# Reading a lysine-rich site: a nanobody against a MazF-like toxin

The target is a PemK-like, MazF-like toxin from a Lachnospiraceae bacterium, the toxin half of a type II toxin-antitoxin system. The site poses a mixed chemical problem. Several lysines give it positive charge, while phenylalanine, tyrosine and leucine side chains offer greasy surface between them. A binder has to answer the charge without giving up the hydrophobic contact.

The binder is a nanobody, a single antibody domain that reaches its target through three loops (CDR1, CDR2 and CDR3) and, here, part of its framework. Structures and binding effects alike are computed here, not measured.

Target sequence: MVSQGEIIKVEGIKNHLLVVSRDIINENEVCIVIPLSNNFSESVTHIKNSFSKDLLITEQLRYIDLNTRFYKKLGTLPLNEMQNIIDVIQGLFDIL

Starting nanobody: QVKLEESGGGLVQAGGSLRLSCAASGSVSRLSSMGWFRQAPGKEREFVADINLGDGTKYYADSVKGRFTIYRDNYKNTVYLQMNSLKPEDTAVYYCNADDEETGPWYWGQGTQVTVSS

Predicted structure:
């Protein structure tokens, strides 16, 4: 099982991924992630992190079924970073 | 295109040590990382350790931190897993794996058996 805030590497996916889904979702070996990427410039939705120089691309949410893939756990972000990241993701869905 | 060959498995008493080796051959220039997974009887294959071949960063499963050490021989495309303070729970087939910069399946070795007796 993966936990919210973990950085993972999944077979068949080039980018490192941050798990953003809560453990009530994750306990079934599925998750929602955002990628770390060096293909984008920093912005309000492309944000820095303490794990690597790559940026978190918060709008590129992806569902992954880990039951069908091998993966590695590479680290975990601090809670204060996760709160900021989740706030940015929540803002993507604000109703104007 | 990449062939992985493990060695160094065997039978050891609890508290003992083993060193596993994995030699990579073939199209090795594109490999980004090499590492180890293990599979105990009746369990799923699980992550053990990994080393990034570019910068040397090492990653470990929580269950092995402080006991296992991954390292590489830069001249022979070989990685090692030094396993210290072995426990019966470490009994498994240990598989070398390698990841490249492509999005395809990972590469796997044939596995080497590690048996830790109590």

Residues are numbered sequentially along each chain, not by an antibody scheme. In the starting model, binder Asp50 and Ser33 meet target Lys72, binder Asp99 pairs with target Lys9, and binder Tyr59 rests on target Phe51 and Leu74. Binder Trp106 covers a patch from Val10 to Lys72, and framework residues Phe37, Arg45, Phe47 and Trp108 add contacts around Phe70 and its neighbors.

Each variant below is compared with the template, meaning the best design so far. Its substitutions are carried forward only if it is predicted to bind better.

## CDR2 and CDR3 around Lys72 and Lys9

What happens when D50Y in CDR2 is combined with N97R, G104S and W106M in CDR3?

Prediction: a large loss, so the template stays. Asp50 had a salt bridge with target Lys72, and Trp106 spread over Val10, Glu11, Phe70, Tyr71 and Lys72. The variant has no reliable modelled placement on the target. One likely factor is that Tyr50 has no negative charge to offer Lys72, though the four changes cannot be separated.

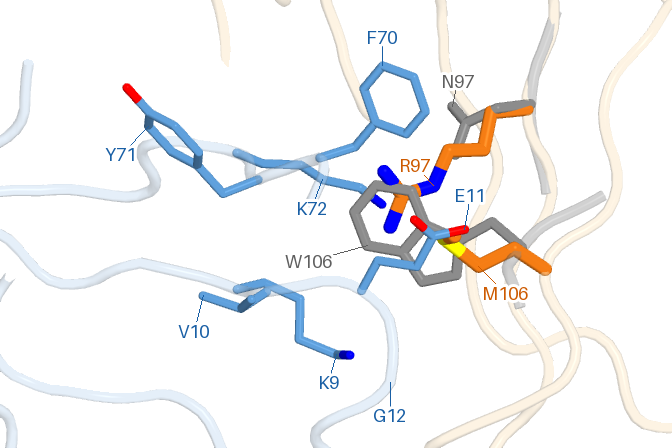
The W106M and N97R substitutions laid onto the earlier design's pose, with the old side chains gray, the new ones orange, and target residues including Glu11, Phe70 and Lys72 blue. Each close-up shows one of several predicted models, with close polar atoms joined by dashes; the text counts only contacts that most of the models share.

How does the template respond to Y59F in CDR2 together with T103Y in CDR3?

Prediction: a weaker binder, and the template is kept. Tyr59 touched target Phe51 and Leu74; Phe59 keeps only Leu74. Thr103 had light contact with Gly12 and Lys14, which Tyr103 does not hold, and Trp106 loses Val10. Phe59 lacks tyrosine's hydroxyl, which may matter here, but the pair was changed together.

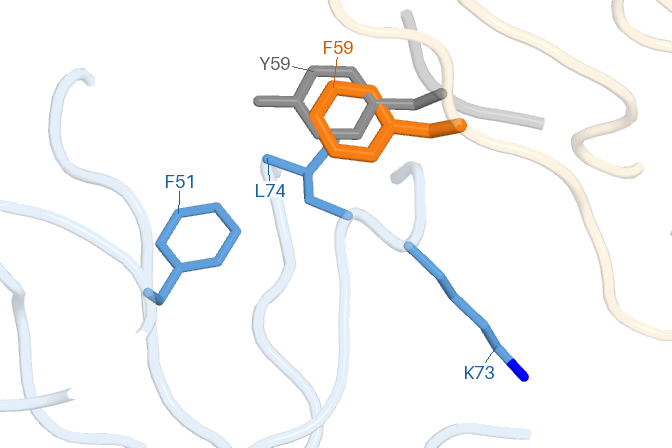
Y59F beside target Phe51, Lys73 and Leu74.

What do D99W and P105V, both in CDR3, do to the interface?

Prediction: a loss, with nothing carried forward. Asp99 formed a salt bridge with target Lys9; Trp99 instead lies against Lys9 and Lys14. Val105 loses Pro105's slight contact with Glu11. New hydrogen bonds appear, from Ser33 to Lys9 and between the backbones of Gly104 and Gly12, yet they do not rescue the ranking. Giving up a negative charge beside a lysine is a plausible cost.

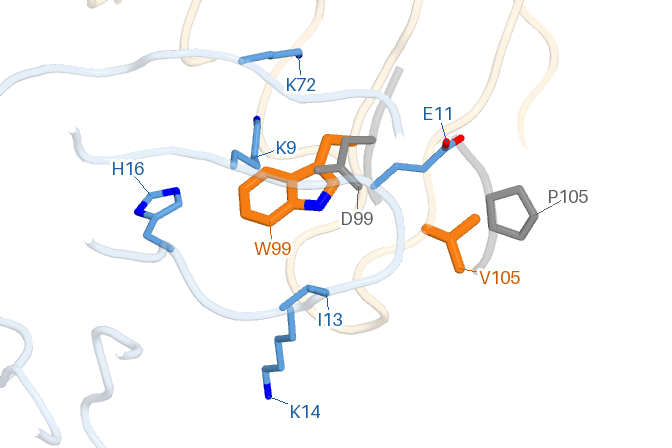
D99W and P105V, with target residues including Lys9, Glu11 and Lys14.

## CDR1 and CDR2 against Lys72, Phe51 and Leu74

Can the site accept D50E and Y59R in CDR2 with T103W and P105R in CDR3?

Prediction: a large loss; the template is unchanged. Asp50's salt bridge to target Lys72 and Tyr59's contacts with Phe51 and Leu74 are no longer modelled with confidence, nor are the lighter touches of Thr103 and Pro105. Glu50 keeps the negative charge, so charge at that position cannot explain the fall. A charged Arg59 facing hydrophobic Phe51 and Leu74 may contribute.

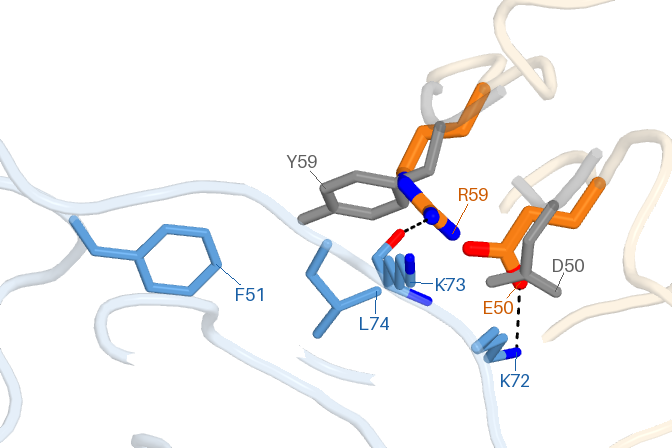
Y59R and D50E near target Phe51, Lys72, Lys73 and Leu74.

What follows from S33K in CDR1 paired with Y59S in CDR2?

Prediction: this is expected to be a much weaker binder, and the template stands. Ser33 had hydrogen-bonded to target Lys72, while Tyr59 covered Phe51 and Leu74. The model finds no dependable arrangement for the replacements. Lys33 would bring positive charge toward a lysine, and Ser59 is much smaller than tyrosine; either could hurt.

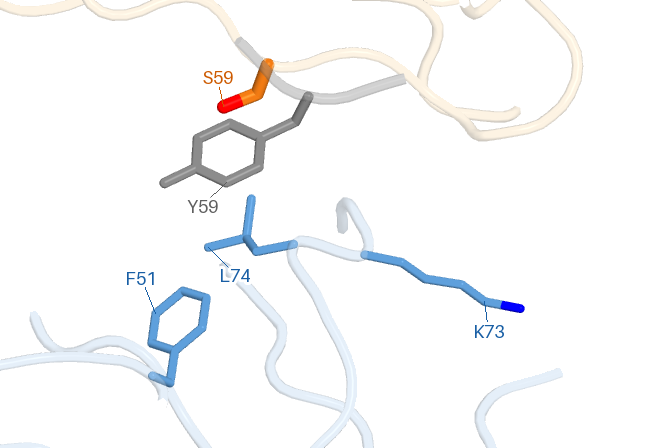
Y59S and the target residues Phe51, Lys73 and Leu74.

And if S33R in CDR1 is joined by D50S in CDR2?

Prediction: a large loss, leaving the template as it was. Both original residues met target Lys72, Ser33 by a hydrogen bond and Asp50 by a salt bridge. Neither contact survives in a trustworthy model. The pair adds a positive charge and removes a negative one next to a lysine, so repulsion is a reasonable inference.

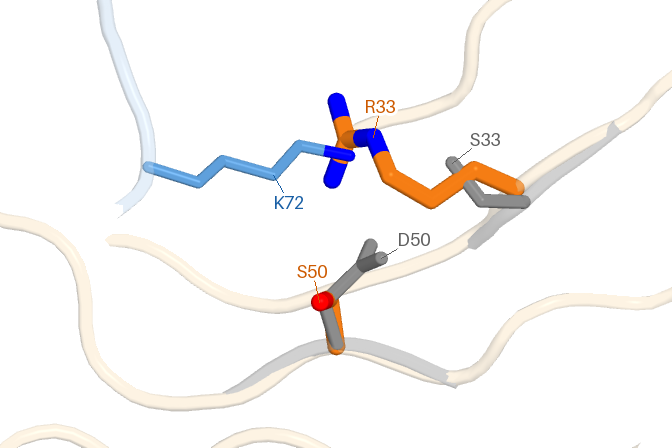
S33R and D50S laid onto the earlier design's pose, near target Lys72.

How do S33V, Y59W, N97R and G104L perform as a group?

Prediction: far weaker binding, with no change of template. The hydrogen bond from Ser33 to target Lys72 and the Tyr59 contacts with Phe51 and Leu74 both drop out of any firm model, as do slight contacts from Asn97 and Gly104. Val33 cannot form a side-chain hydrogen bond, which may be part of the cost. Trp59 is aromatic, so aromaticity alone does not secure position 59.

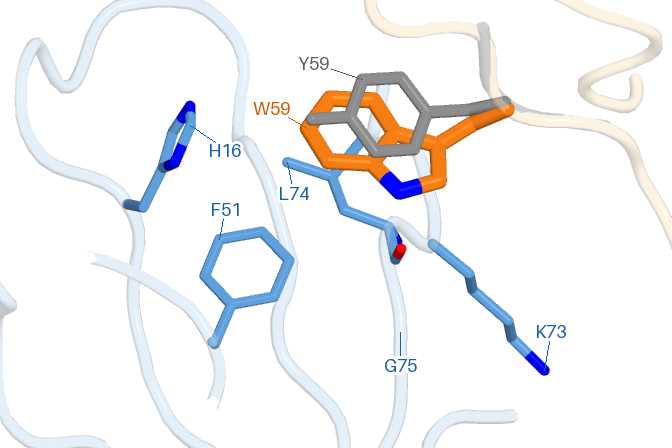
Y59W laid onto the earlier design's pose, with target residues including Phe51, Lys73 and Leu74.

Does CDR2 tolerate D50E with Y59T?

Prediction: another large loss, and the template remains. This time the modelled interface persists. Glu50 keeps the salt bridge with target Lys72, Asp99 gains one with the same lysine, and Trp106 gains contact with Lys9. Thr59 still reaches Leu74 but loses Phe51. Its smaller side chain may be one cause, but the contacts do not account for so large a fall.

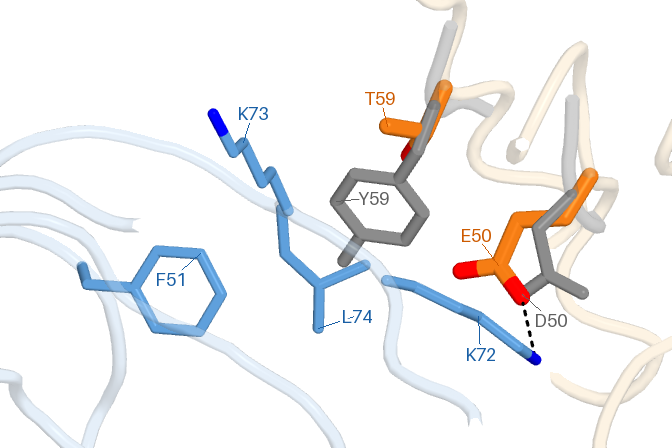
Y59T and D50E near target Phe51, Lys72, Lys73 and Leu74.

## CDR3 from Lys9 to Phe70

What becomes of the CDR3 contact when G104D and W106R are introduced?

Prediction: a large loss; neither substitution is kept. Trp106 had covered target Val10, Glu11, Phe70, Tyr71 and Lys72, and its backbone hydrogen-bonded to Glu11. No convincing placement replaces that. Arg106 is charged and not aromatic, a poor match for Phe70 and Tyr71 and for nearby Lys72, though G104D may also play a part.

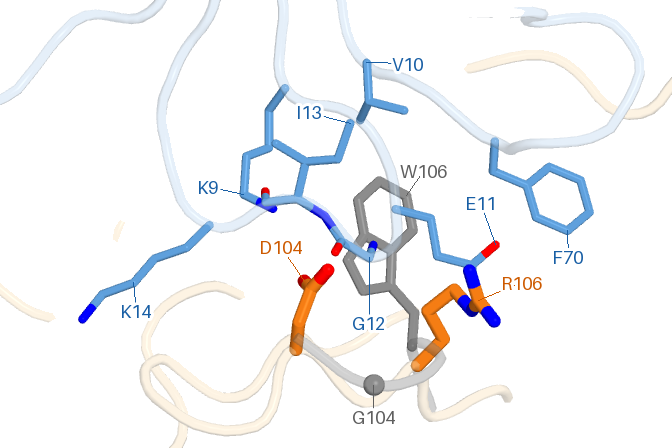
W106R and G104D laid onto the earlier design's pose, with target residues including Glu11, Gly12 and Phe70.

How does the site respond to D50N in CDR2 with N97E, D99S and T103I in CDR3?

Prediction: a much weaker binder, so the template holds. Asp50 and Asp99 had paired with target Lys72 and Lys9 respectively, and neither contact is modelled reliably now. Asn50 and Ser99 are both neutral, so lost charge pairing is a fair inference. The new negative charge at Glu97 does not make up for it.

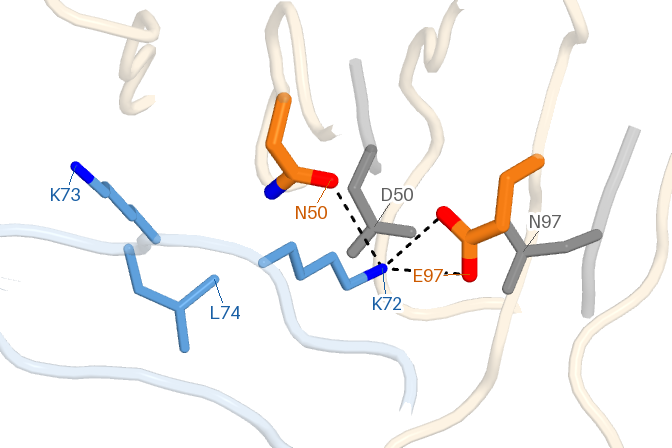
D50N and N97E near target Lys72, Lys73 and Leu74.

What do Y59L, N97Q, T103I and G104V do together?

Prediction: a loss, though not among the largest, and the template is retained. Gains are visible: Gln97 hydrogen-bonds to target Lys72, Ile103 lies on Gly12, Ile13 and Lys14, and Trp108 hydrogen-bonds to Glu11. Against them, Leu59 loses Phe51, and Asp99 loses its salt bridge with Lys9. Losing that charge pair may outweigh the additions.

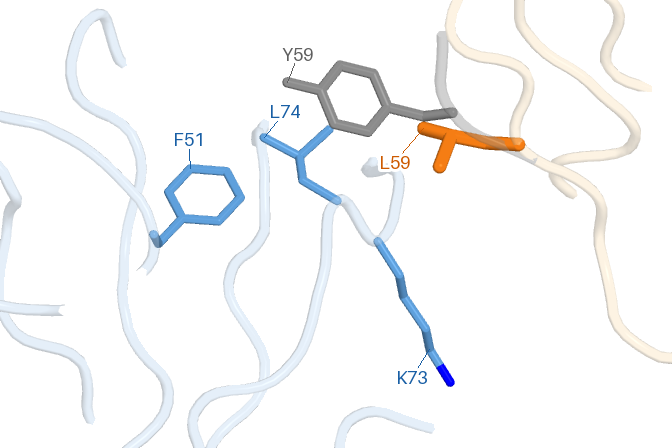
Y59L beside target Phe51, Lys73 and Leu74.

What changes with L31I in CDR1 and D99E, E101K and G104S in CDR3?

Prediction: a gain. All four substitutions enter the template. Asp99 had bridged only to target Lys9; Glu99 forms salt bridges with both Lys9 and Lys72. Its longer side chain, with the same charge, plausibly helps. Ile31, Lys101 and Ser104 make no steady contact, and Ser33 loses its hydrogen bond to Lys72. The variant does not show how much each change contributes.

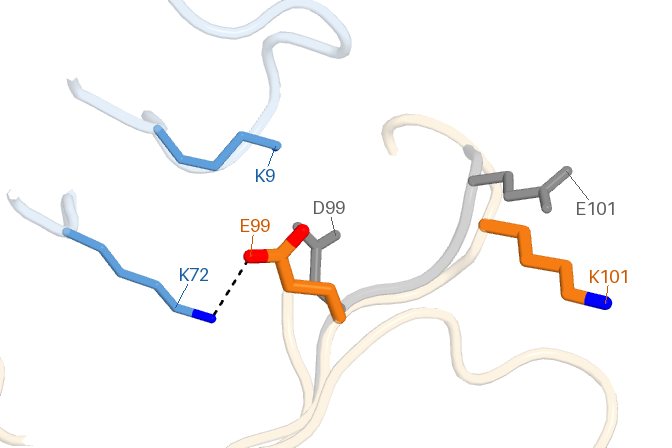
D99E and E101K, with target Lys9 and Lys72.

## CDR2 and CDR3 around the paired lysines

Starting from the updated template, what do D50E, Y59P, N97H and T103S do?

Prediction: a large loss, and the template stays put. Asp50's salt bridge to target Lys72, Tyr59's contacts with Phe51 and Leu74, and Thr103's contacts with Gly12 and Lys14 all lack a confident successor. Pro59 is smaller than tyrosine and not aromatic, which may weaken that contact, but the combination hides each share.

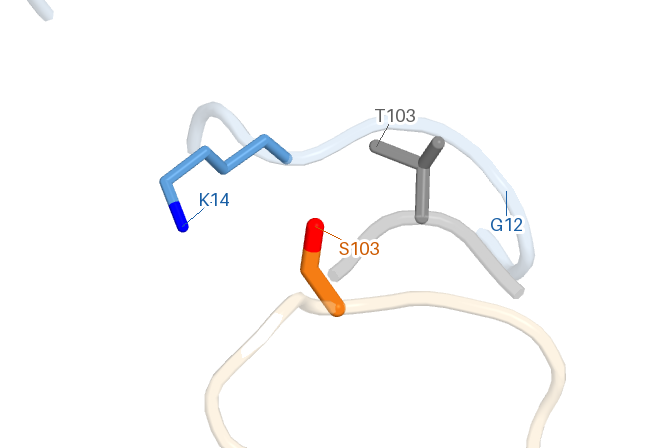
T103S near target Gly12 and Lys14.

How does the interface fare with D50N, Y59E, N97G and E99N?

Prediction: far weaker binding; none of the four is carried forward. Asp50 had paired with target Lys72, and Glu99 with both Lys9 and Lys72. The variant has no secure modelled pose. Asn50 and Asn99 remove two negative charges that faced lysines, a likely factor. Glu59 adds one elsewhere, where tyrosine had met Phe51 and Leu74.

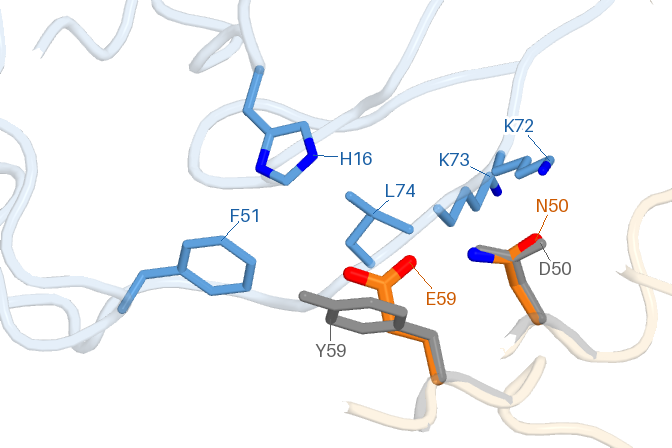
Y59E and D50N laid onto the earlier design's pose, with target residues including Phe51, Lys72 and Leu74.

## The CDR3 stretch from 104 to 106

What is the effect of P105G with W106F?

Prediction: a gain, and both substitutions join the template. Trp106 had touched target Lys9, Val10, Glu11, Phe70, Tyr71 and Lys72, with a backbone hydrogen bond to Glu11. Phe106 keeps a smaller set: Glu11, Phe70 and Lys72. Meanwhile Ser104 gains hydrogen bonds to Lys9 and to the backbone of Gly12, and Ser33 regains its bond to Lys72. These polar contacts may repay the lost surface, but the two changes are not separated.

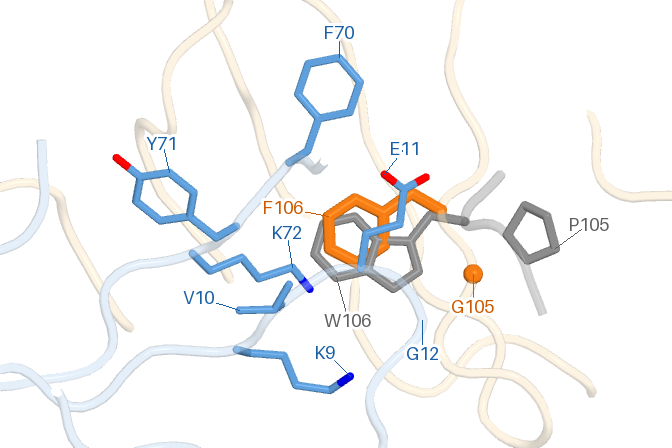
W106F and P105G, with target residues including Glu11, Gly12, Phe70 and Lys72.

What if D50P in CDR2 is combined with S104F, G105I and F106G in CDR3?

Prediction: a large loss, with the template intact. Asp50's salt bridge to target Lys72, Ser104's hydrogen bonds to Lys9 and Gly12, and Phe106's contacts with Glu11, Phe70 and Lys72 are all without a believable replacement. Pro50 has no charge and Gly106 no side chain to cover Phe70, so both may contribute.

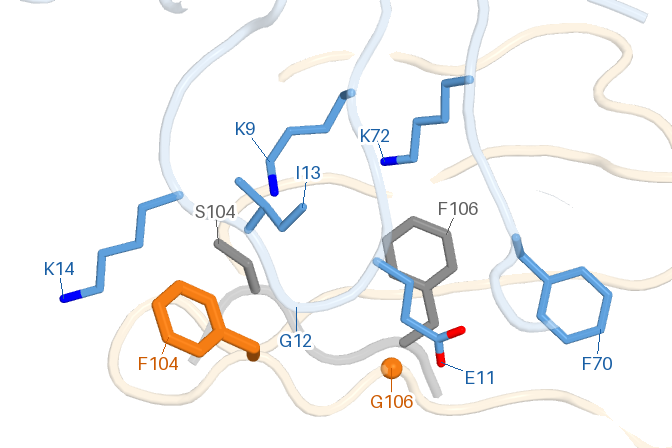
S104F and F106G laid onto the earlier design's pose, with target residues including Lys9, Gly12 and Phe70.

How do N97T, S104R, G105A and F106L act together?

Prediction: much weaker binding, and the template is kept. Arg104 retains the backbone hydrogen bond with target Gly12 but loses the bond to Lys9, and its positive charge sits close to Lys14. Leu106 holds Glu11 but gives up Phe70 and Lys72. Contacts from Ser33, Phe37 and Phe47 also shrink. Like-charge repulsion near Lys14 is a plausible contributor.

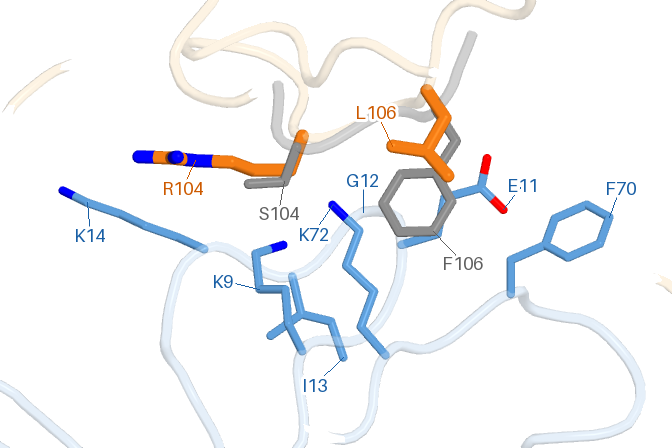
S104R and F106L, with target residues including Lys9, Lys14, Phe70 and Lys72.

## CDR2 and CDR3 beside the main contacts

Do T57I in CDR2 and D100H in CDR3 alter the predicted binding?

Prediction: essentially no change, so the template is not replaced. Neither residue touches the target steadily before or after substitution, which fits the flat result.

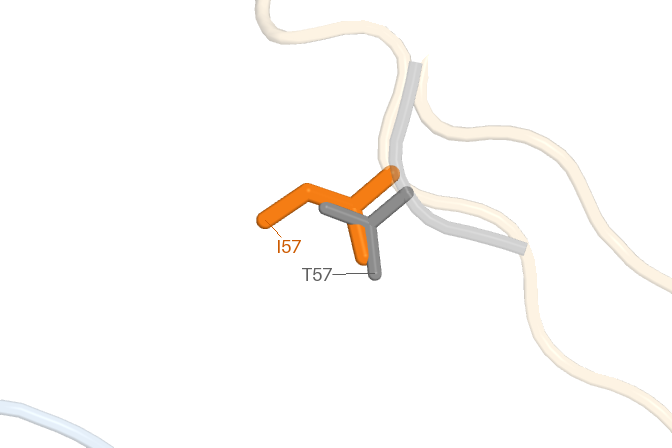
T57I in CDR2, with no target residue close enough to be drawn.

What do G105D and F106P do to CDR3?

Prediction: a large loss, and neither substitution is adopted. Gly105 had lightly touched target Glu11 and Gly12, while Phe106 lay on Glu11, Phe70 and Lys72. The model offers no firm pose for the new pair. Asp105 would place negative charge near Glu11, and Pro106 is not aromatic; either may matter.

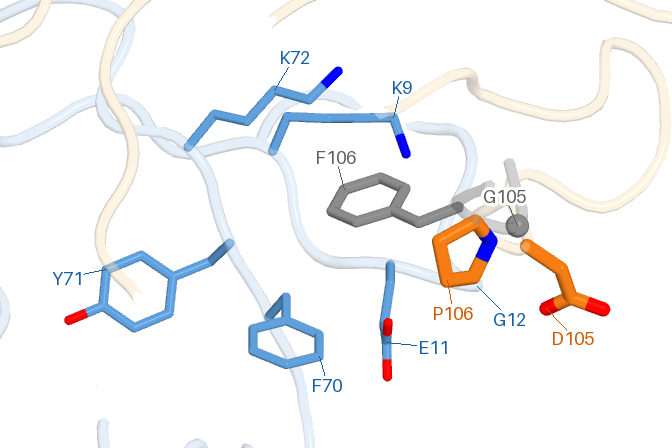
F106P and G105D, with target residues including Glu11, Gly12, Phe70 and Lys72.

The best design overall is therefore the last template, carrying L31I, D99E, E101K, G104S, P105G and W106F. It is predicted to bind better than the starting nanobody, with a confidently modelled interface.

Final nanobody: QVKLEESGGGLVQAGGSLRLSCAASGSVSRISSMGWFRQAPGKEREFVADINLGDGTKYYADSVKGRFTIYRDNYKNTVYLQMNSLKPEDTAVYYCNAEDKETSGFYWGQGTQVTVSS

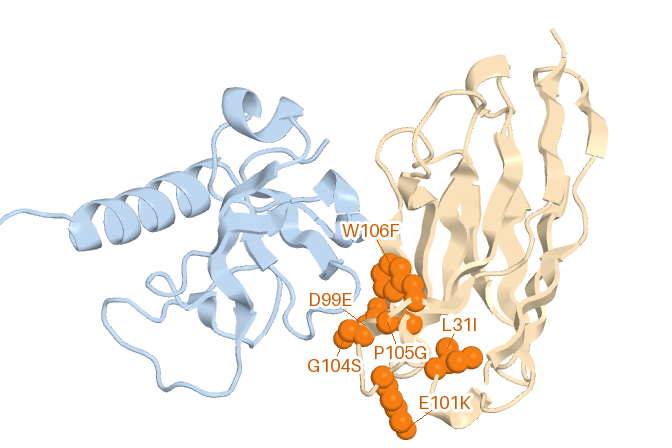
The whole final complex, with the target pale blue, the binder pale orange, and side chains that differ from the start shown as orange spheres.

## What this target wants from a binder

The predictions favor negative charge facing the lysines. At position 99, glutamate reaches target Lys9 and Lys72 and belongs to an improved design, while tryptophan, serine and asparagine all appear in weaker ones. At position 50, aspartate is the safest choice. Even glutamate, which can keep the salt bridge, appears only in losing combinations, so charge is not the whole story.

Position 33 favors a small polar serine near Lys72; lysine, arginine and valine all accompany large losses. Position 59 favors tyrosine against Phe51 and Leu74. No replacement tried there comes out ahead, including phenylalanine and tryptophan, though each was tested alongside other changes.

At position 106, the predictions favor an aromatic side chain over Phe70 and Lys72. Phenylalanine follows tryptophan in an improved design, whereas methionine, arginine, glycine, leucine and proline all sit in weaker ones. Next to it, serine at 104 and glycine at 105 suit the final arrangement, and bulkier or charged substitutes there do poorly in combination.

Positions 97 and 103 remain unresolved: their changes occur only in weaker groups, even when they add contacts. Positions 57 and 100 look permissive. The main things to avoid are added positive charge near the lysines, neutral replacements for the acidic residues, and loss of the aromatic contact at 106.